# Redesigning a nanobody against ribosomal protein L30e

The target was 50S ribosomal protein L30e from Candidatus Lokiarchaeota archaeon.

Target sequence: MPKRGKSRSYQKAKRKRRTAKKKQFDVNKLINIAVKTGKTIIGTERLKKYITKESLELIILANNCPEEIRMSIELMNSSMEEKIEVFNYPFSSWELGAAAGKPFMIASMGLIDPGDSTLIQDLDKARKVVAPPT

Starting nanobody, numbered sequentially along the chain: QVQLVESGGGLVQAGGSLRLSCAASGYTSDIIVYGWYRQAPGKERELVAGILVSSGRTYYADSVKGRFTISRDNAKNTVYLQMNSLKPEDTAVYYCAAVDGSRTFRPYWGQGTQVTVSS

The predicted pose of the binder on its target:
Amino acid sequence: MPKRGKSRSYQKAKRKRRTAKKKQFDVNKLINIAVKTGKTIIGTERLKKYITKESLELIILANNCPEEIRMSIELMNSSMEEKIEVFNYPFSSWELGAAAGKPFMIASMGLIDPGDSTLIQDLDKARKVVAPPT
Amino acid sequence: QVQLVESGGGLVQAGGSLRLSCAASGYTSDIIVYGWYRQAPGKERELVAGILVSSGRTYYADSVKGRFTISRDNAKNTVYLQMNSLKPEDTAVYYCAAVDGSRTFRPYWGQGTQVTVSS
């Protein structure tokens, strides 16, 4: 199947909530909970400023995050003592912004404290075999 | 703004060594990390090595670990990549990159220097 959910047109999706009720894992809901109950860094400029200064649990990149931004994050993350896990969010910065409850697009964001969200645990479960961190 | 100028590329036989240099000039005080990327024809760019300015902590891609060494001379604002035991698959254009924490999120890039390893 081409995607985890049913495809939908942009305009029709506004009235329909998450139409694929059969999914066990709703990443958008989990991101929303993390923003509302936890501690997050929203947006690429703030993430750049704090990536080496905060204890981030996760970096989330929208699927249309510009390549130069991805490269900057990659370079900064590679040299850290503890590399921060990167989640490639499967949708665009429009969807990531909406998931975070923001009225703007989000190309990248960081998660310091997931709060009440099980996002980190559910992402860990969704992965196949993972090499030990170094 | 920051300018990066690479040098030290060239043609070398397999098993040989090269040392690349990246001289940084301009407003360099806010740079937080330097790195070396490479791009072979028909392939996507890849991060080869990185060095964090504050701690000196380094990173190496698995394909070069044990053969390449990144280092930095703080006094000269120069970053080096010592490349030993070179293989034909190391043939690429090598780019110096820098990211600062205060002005722009885009990396600063050098012009690139060609490394060609003949068998």

Every structure and binding outcome here came from a structure prediction model, and nothing was measured in the laboratory.

## I51L + Y59E + V99W

The first variant, I51L + Y59E + V99W, came out far behind the starting design in the prediction. In the binder's CDR2, I51 had only grazed target S79, while Y59 had rested against target S78 and K83. In CDR3, V99 had touched target S72 and M76. The variant could not be placed reliably. Tryptophan may have been too bulky, but the three mutations could not be judged separately.

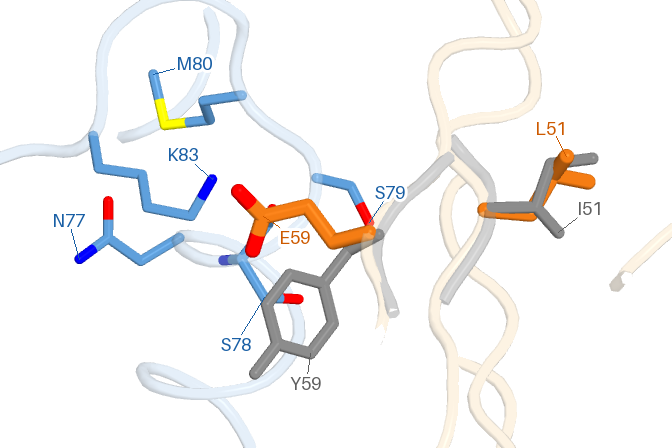
Y59E and I51L laid onto the earlier pose near target S78, S79 and K83, with old side chains gray, new ones orange and target residues blue. Here and below, any dashes link polar atoms that lie close in one sampled model; only those that persist from model to model count as bonds in the text.

## G50S + R57F + Y59N

The calculation favored G50S + R57F + Y59N, all in CDR2. Where glycine had offered almost nothing, binder S50 made a hydrogen bond to target S78. F57 lay along target S79, M80 and E81 as arginine had, though without its hydrogen bonds to the backbone. N59 traded the tyrosine's packing for a hydrogen bond to the backbone of target S78. Small polar groups plausibly suited this serine-bearing end of a helix, although no single mutation could take the credit. This became the working design.

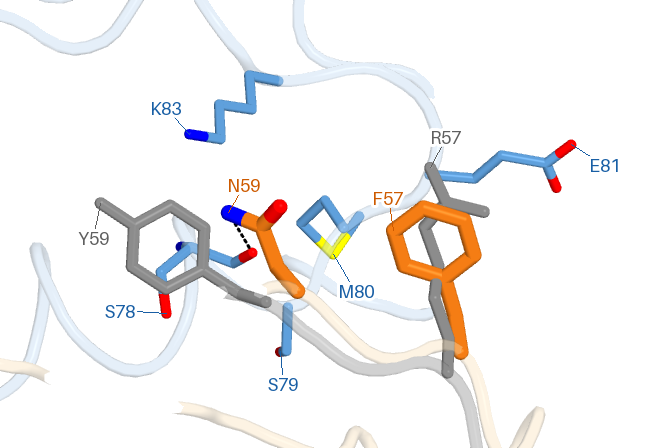
R57F and Y59N beside target S78, S79, M80, E81 and K83.

## L52N

L52N was predicted to improve binding. The CDR2 leucine had simply leaned on target S79, whereas asparagine kept that contact and added a hydrogen bond. Binder V33 also reached S79, while binder N59 lost its bond to target S78. An amide probably made a better partner for serine than a hydrocarbon of similar size did. The mutation was carried forward.

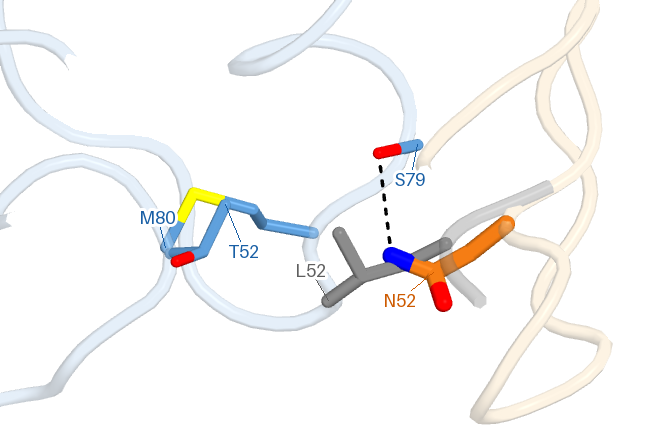
L52N with target T52, S79 and M80.

## G35N + V99A + P107G

With G35N + V99A + P107G, the nanobody was predicted to bind far worse. Binder G35, in CDR1, had sat at the edge of target L75. In CDR3, V99 had met target S72, L75 and M76, and P107 had met E68, M71 and S72. No trustworthy pose emerged. Trimming both CDR3 side chains while putting a polar group beside a leucine may have undermined the hydrophobic contact, but the cause was not isolated.

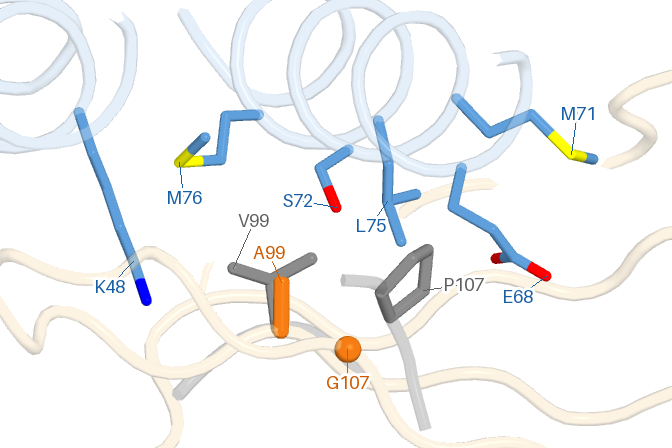
V99A and P107G laid onto the earlier pose, near target M71, S72, L75 and M76.

## I51A

I51A finished level with the working design in the prediction. Isoleucine and alanine alike only brushed target S79, and binder N59 regained its bond to the backbone of target S78 without evident benefit. This CDR2 side chain seemed to contribute little, and I51 stayed.

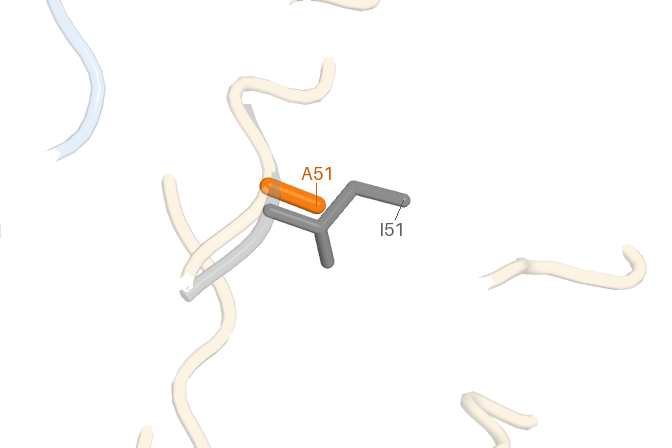
I51A, with no target residue close enough to be drawn.

## S50Q

S50Q was strongly disfavored by the calculation. The binder's serine had been hydrogen-bonded to target S78, and with glutamine the model found no dependable arrangement. Glutamine can form hydrogen bonds too, but it probably needed more room than this CDR2 site offered.

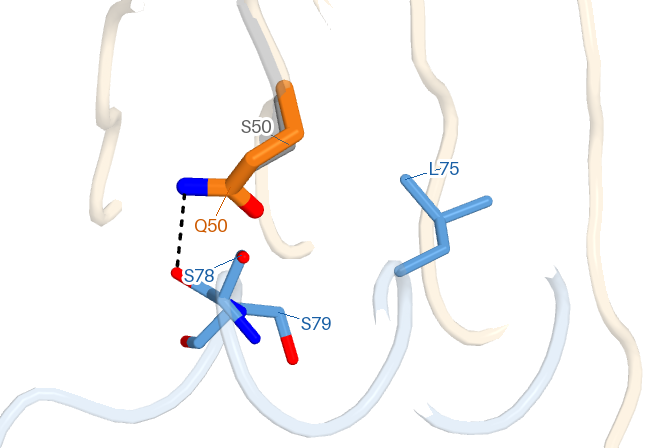
S50Q near target L75, S78 and S79.

## S50D

S50D, at the same position, was far inferior by the score. Again no reliable pose replaced the one in which serine bonded to target S78. Aspartate is shorter than glutamine but still larger than serine, and it may have brought a charge too close to target L75. Since glycine had been tolerated, the simplest inference was that the site required a very small residue. S50 remained.

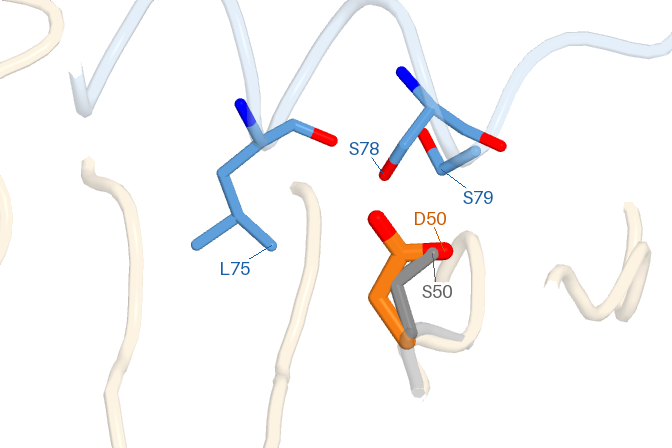
S50D laid onto the earlier pose beside target L75, S78 and S79.

## P107M

P107M came out ahead in the prediction. The CDR3 proline had touched target E68, M71 and S72, and methionine gave up E68 to reach L75. Its long, flexible, nonpolar side chain probably fitted the patch formed by M71 and L75 more fully.

The surroundings adjusted as well. Binder Y37 gained a hydrogen bond to target E74, and binder N52 gained one to the backbone of target S79. The backbone of binder F105 took over hydrogen bonding to target K48 from binder D100 and T104, while V99 lost touch with target S72. This variant became the working design.

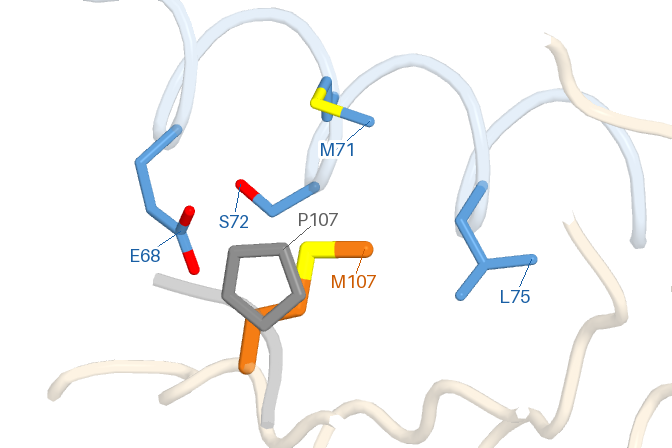
P107M against target E68, M71, S72 and L75.

## N52M + R103N + M107S

The combination N52M + R103N + M107S was predicted to impair binding severely. Binder M52 still touched target S79 but could not keep asparagine's hydrogen bonds. Binder S107 fell short of target M71 and L75, only skimming E68 and S72. Position 103, in CDR3, was marginal to target E45 with either residue. The losses at 52 and 107 were the likelier causes, though their shares were unknown.

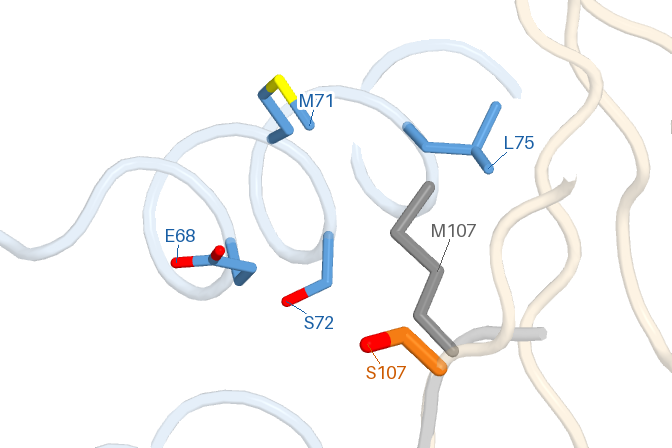
M107S near target E68, M71, S72 and L75.

## F105Y

F105Y made no appreciable difference to predicted binding. Both CDR3 rings lay against target K48, K49 and M76, and the backbone bond to K48 persisted. Binder V99 picked up target L75, but the added hydroxyl found no partner. The ring apparently did the work, resting on methionine and the hydrocarbon stems of the lysines. F105 was retained.

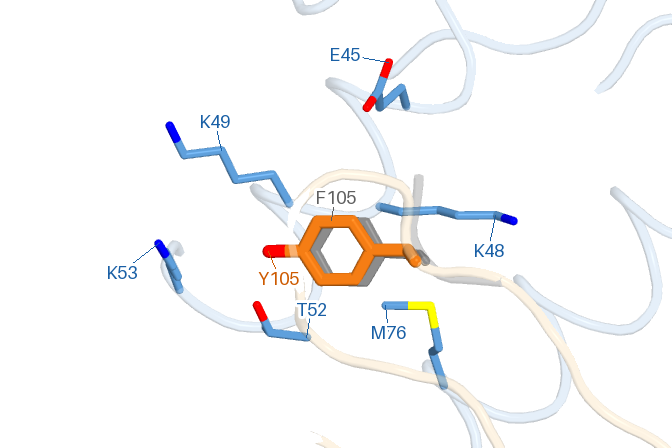
F105Y among target residues including K48, K49 and M76.

## I51Q

The calculation neither favored nor disfavored I51Q. Glutamine, like isoleucine, scarcely met target S79, and binder V99 again reached target L75. Together with the alanine result, this suggested that position 51 lay outside the binding surface. It remained isoleucine.

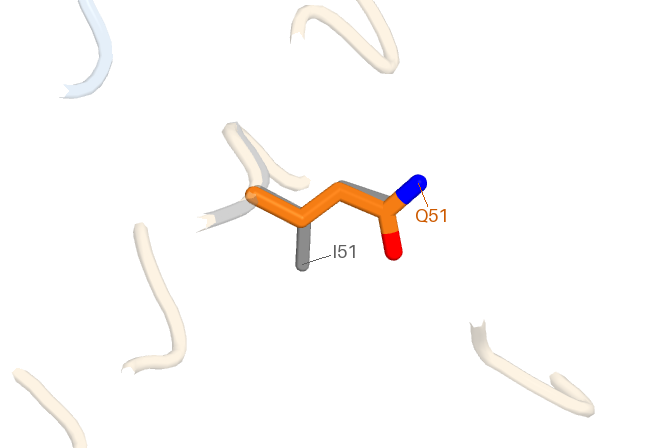
I51Q, with no target residue near enough to appear.

## F57I

F57I was about equal to the working design by the score. The binder's phenylalanine had spanned target S79, M80 and E81, while isoleucine touched only E81. Binder N59 and V99 gained contact with target S78 and L75, respectively. Broad aromatic coverage of this loop seemed dispensable, but the mutation was not adopted.

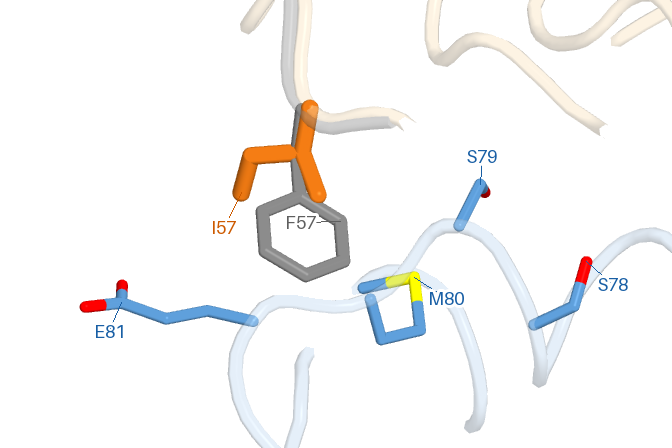
F57I beside target S78, S79, M80 and E81.

## N59Y

Restoring the original tyrosine with N59Y left predicted binding essentially unchanged. The CDR2 asparagine had by now only a faint contact with target S78 and K83, and tyrosine settled against S78. That extra packing brought no evident advantage, so N59 stayed.

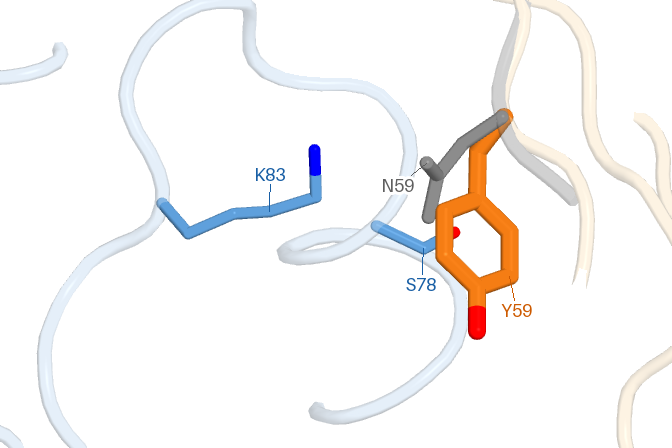
N59Y near target S78 and K83.

## G35D + N59Y + F105L

G35D + N59Y + F105L fell far behind in the prediction. The nanobody adopted a different pose. Binder L105 lay against target F25 and F87, away from the phenylalanine's K48, K49 and M76. Binder Y59 moved to target N64 and S92, and binder D35 just reached target N63.

Because N59Y alone had been neutral, suspicion fell on the charge introduced near target L75, the loss of the ring at 105, or both. The new contacts belonged to a poorer model and were no evidence of a useful second site.

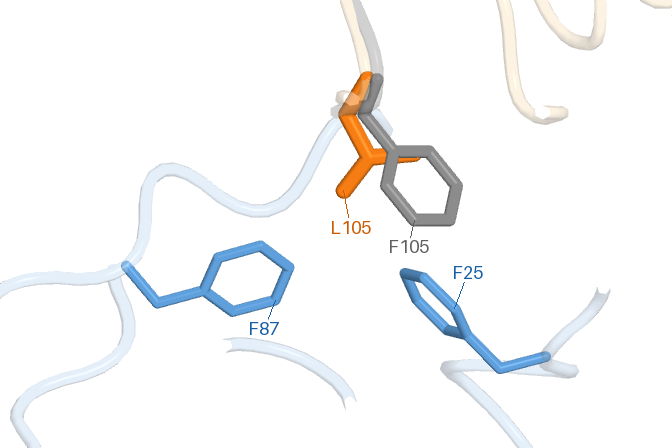
F105L near target F25 and F87, with the old binder laid onto the new pose.

## V99D

The V99D variant was predicted to bind worse. The CDR3 aspartate kept valine's contact with target M76 and added a salt bridge to K48 and a hydrogen bond to S72. However, binder F105 lost its backbone bond to target K48 and its contact with K49, and binder Y37 lost its bond to target E74. Other contacts appeared, including binder R103 with target E45.

The cost of shielding a charge from water beside M76, together with the rearrangement, may have outweighed these gains. New polar bonds did not guarantee a better prediction.

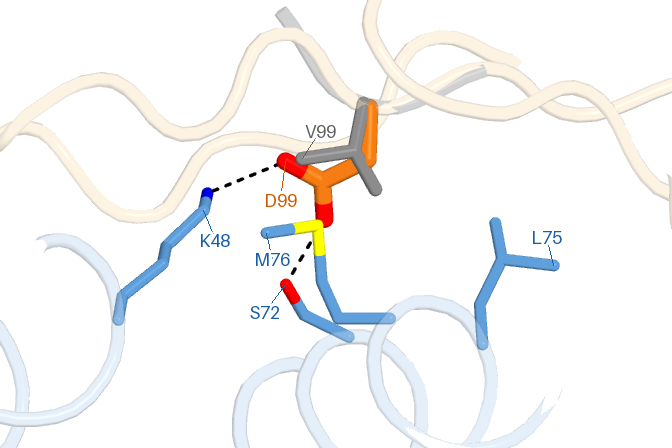
V99D among target K48, S72, L75 and M76.

## F57K

F57K drew level with the working design in the calculation. Binder K57 kept contact with target M80 and E81, let go of S79, and hydrogen-bonded to the backbone of S78 and M80. With aromatic, branched and charged residues all faring alike, position 57 was probably exposed enough to accept varied chemistry. F57 stayed.

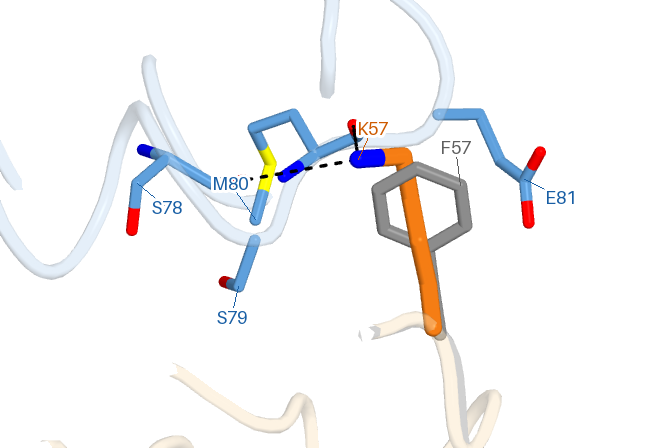
F57K alongside target S78, S79, M80 and E81.

## V99G

V99G was predicted to bind about as well as the working design. Glycine gave up valine's contact with target M76 and only grazed L75. Binder V33 also lost M76, and binder Y37 and N52 lost hydrogen bonds to target E74 and S79. Meanwhile, in the framework, binder E44 formed a salt bridge with target R70, and the backbone of binder R45 bonded to target E67 and R70.

Those gains may have offset the losses. Removing the side chain at 99 was tolerated where aspartate was not, which pointed to an unsuitable charge more than a need for valine. The mutation was not kept.

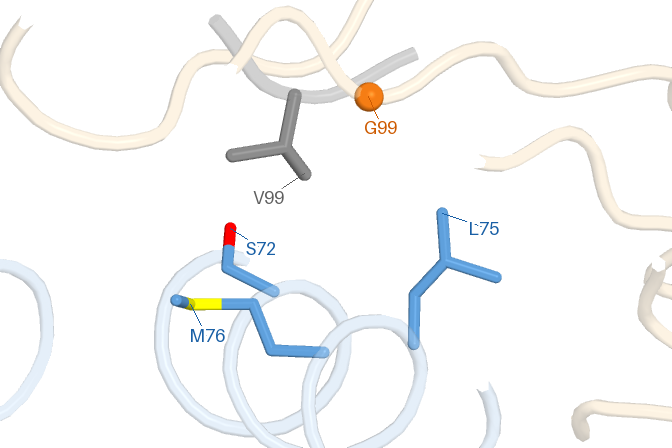
V99G near target S72, L75 and M76.

## What the target wanted from a binder

The best design overall carried G50S + L52N + R57F + Y59N + P107M. It came out far ahead of the starting nanobody in the prediction, and its interface was modelled with confidence.

Final sequence: QVQLVESGGGLVQAGGSLRLSCAASGYTSDIIVYGWYRQAPGKERELVASINVSSGFTNYADSVKGRFTISRDNAKNTVYLQMNSLKPEDTAVYYCAAVDGSRTFRMYWGQGTQVTVSS

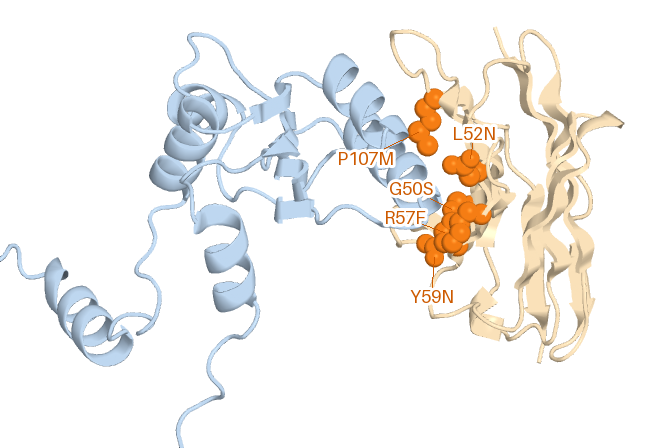
The final complex, with the target pale blue, the binder pale orange and side chains that differ from the start as orange spheres.

The predictions favored nonpolar cover for the target helix bearing M71, L75 and M76. Binder V33 and framework residues Y37, R45, L47 and W109 supplied much of it, although these were never varied. At binder position 107, methionine was preferred to proline. At 105, either phenylalanine or tyrosine served against target K48, K49 and M76.

At the end of that helix, the predictions favored compact, neutral hydrogen-bonding side chains: binder S50 for target S78, and binder N52 for target S79. Binder positions 51, 57 and 59 accepted several single substitutions with little effect.

The clearest things to avoid were larger or charged residues at binder position 50 and aspartate at 99. Polar replacements for binder G35, and small residues at 107, appeared only in strongly disfavored combinations, so they warranted caution without being individually ruled out.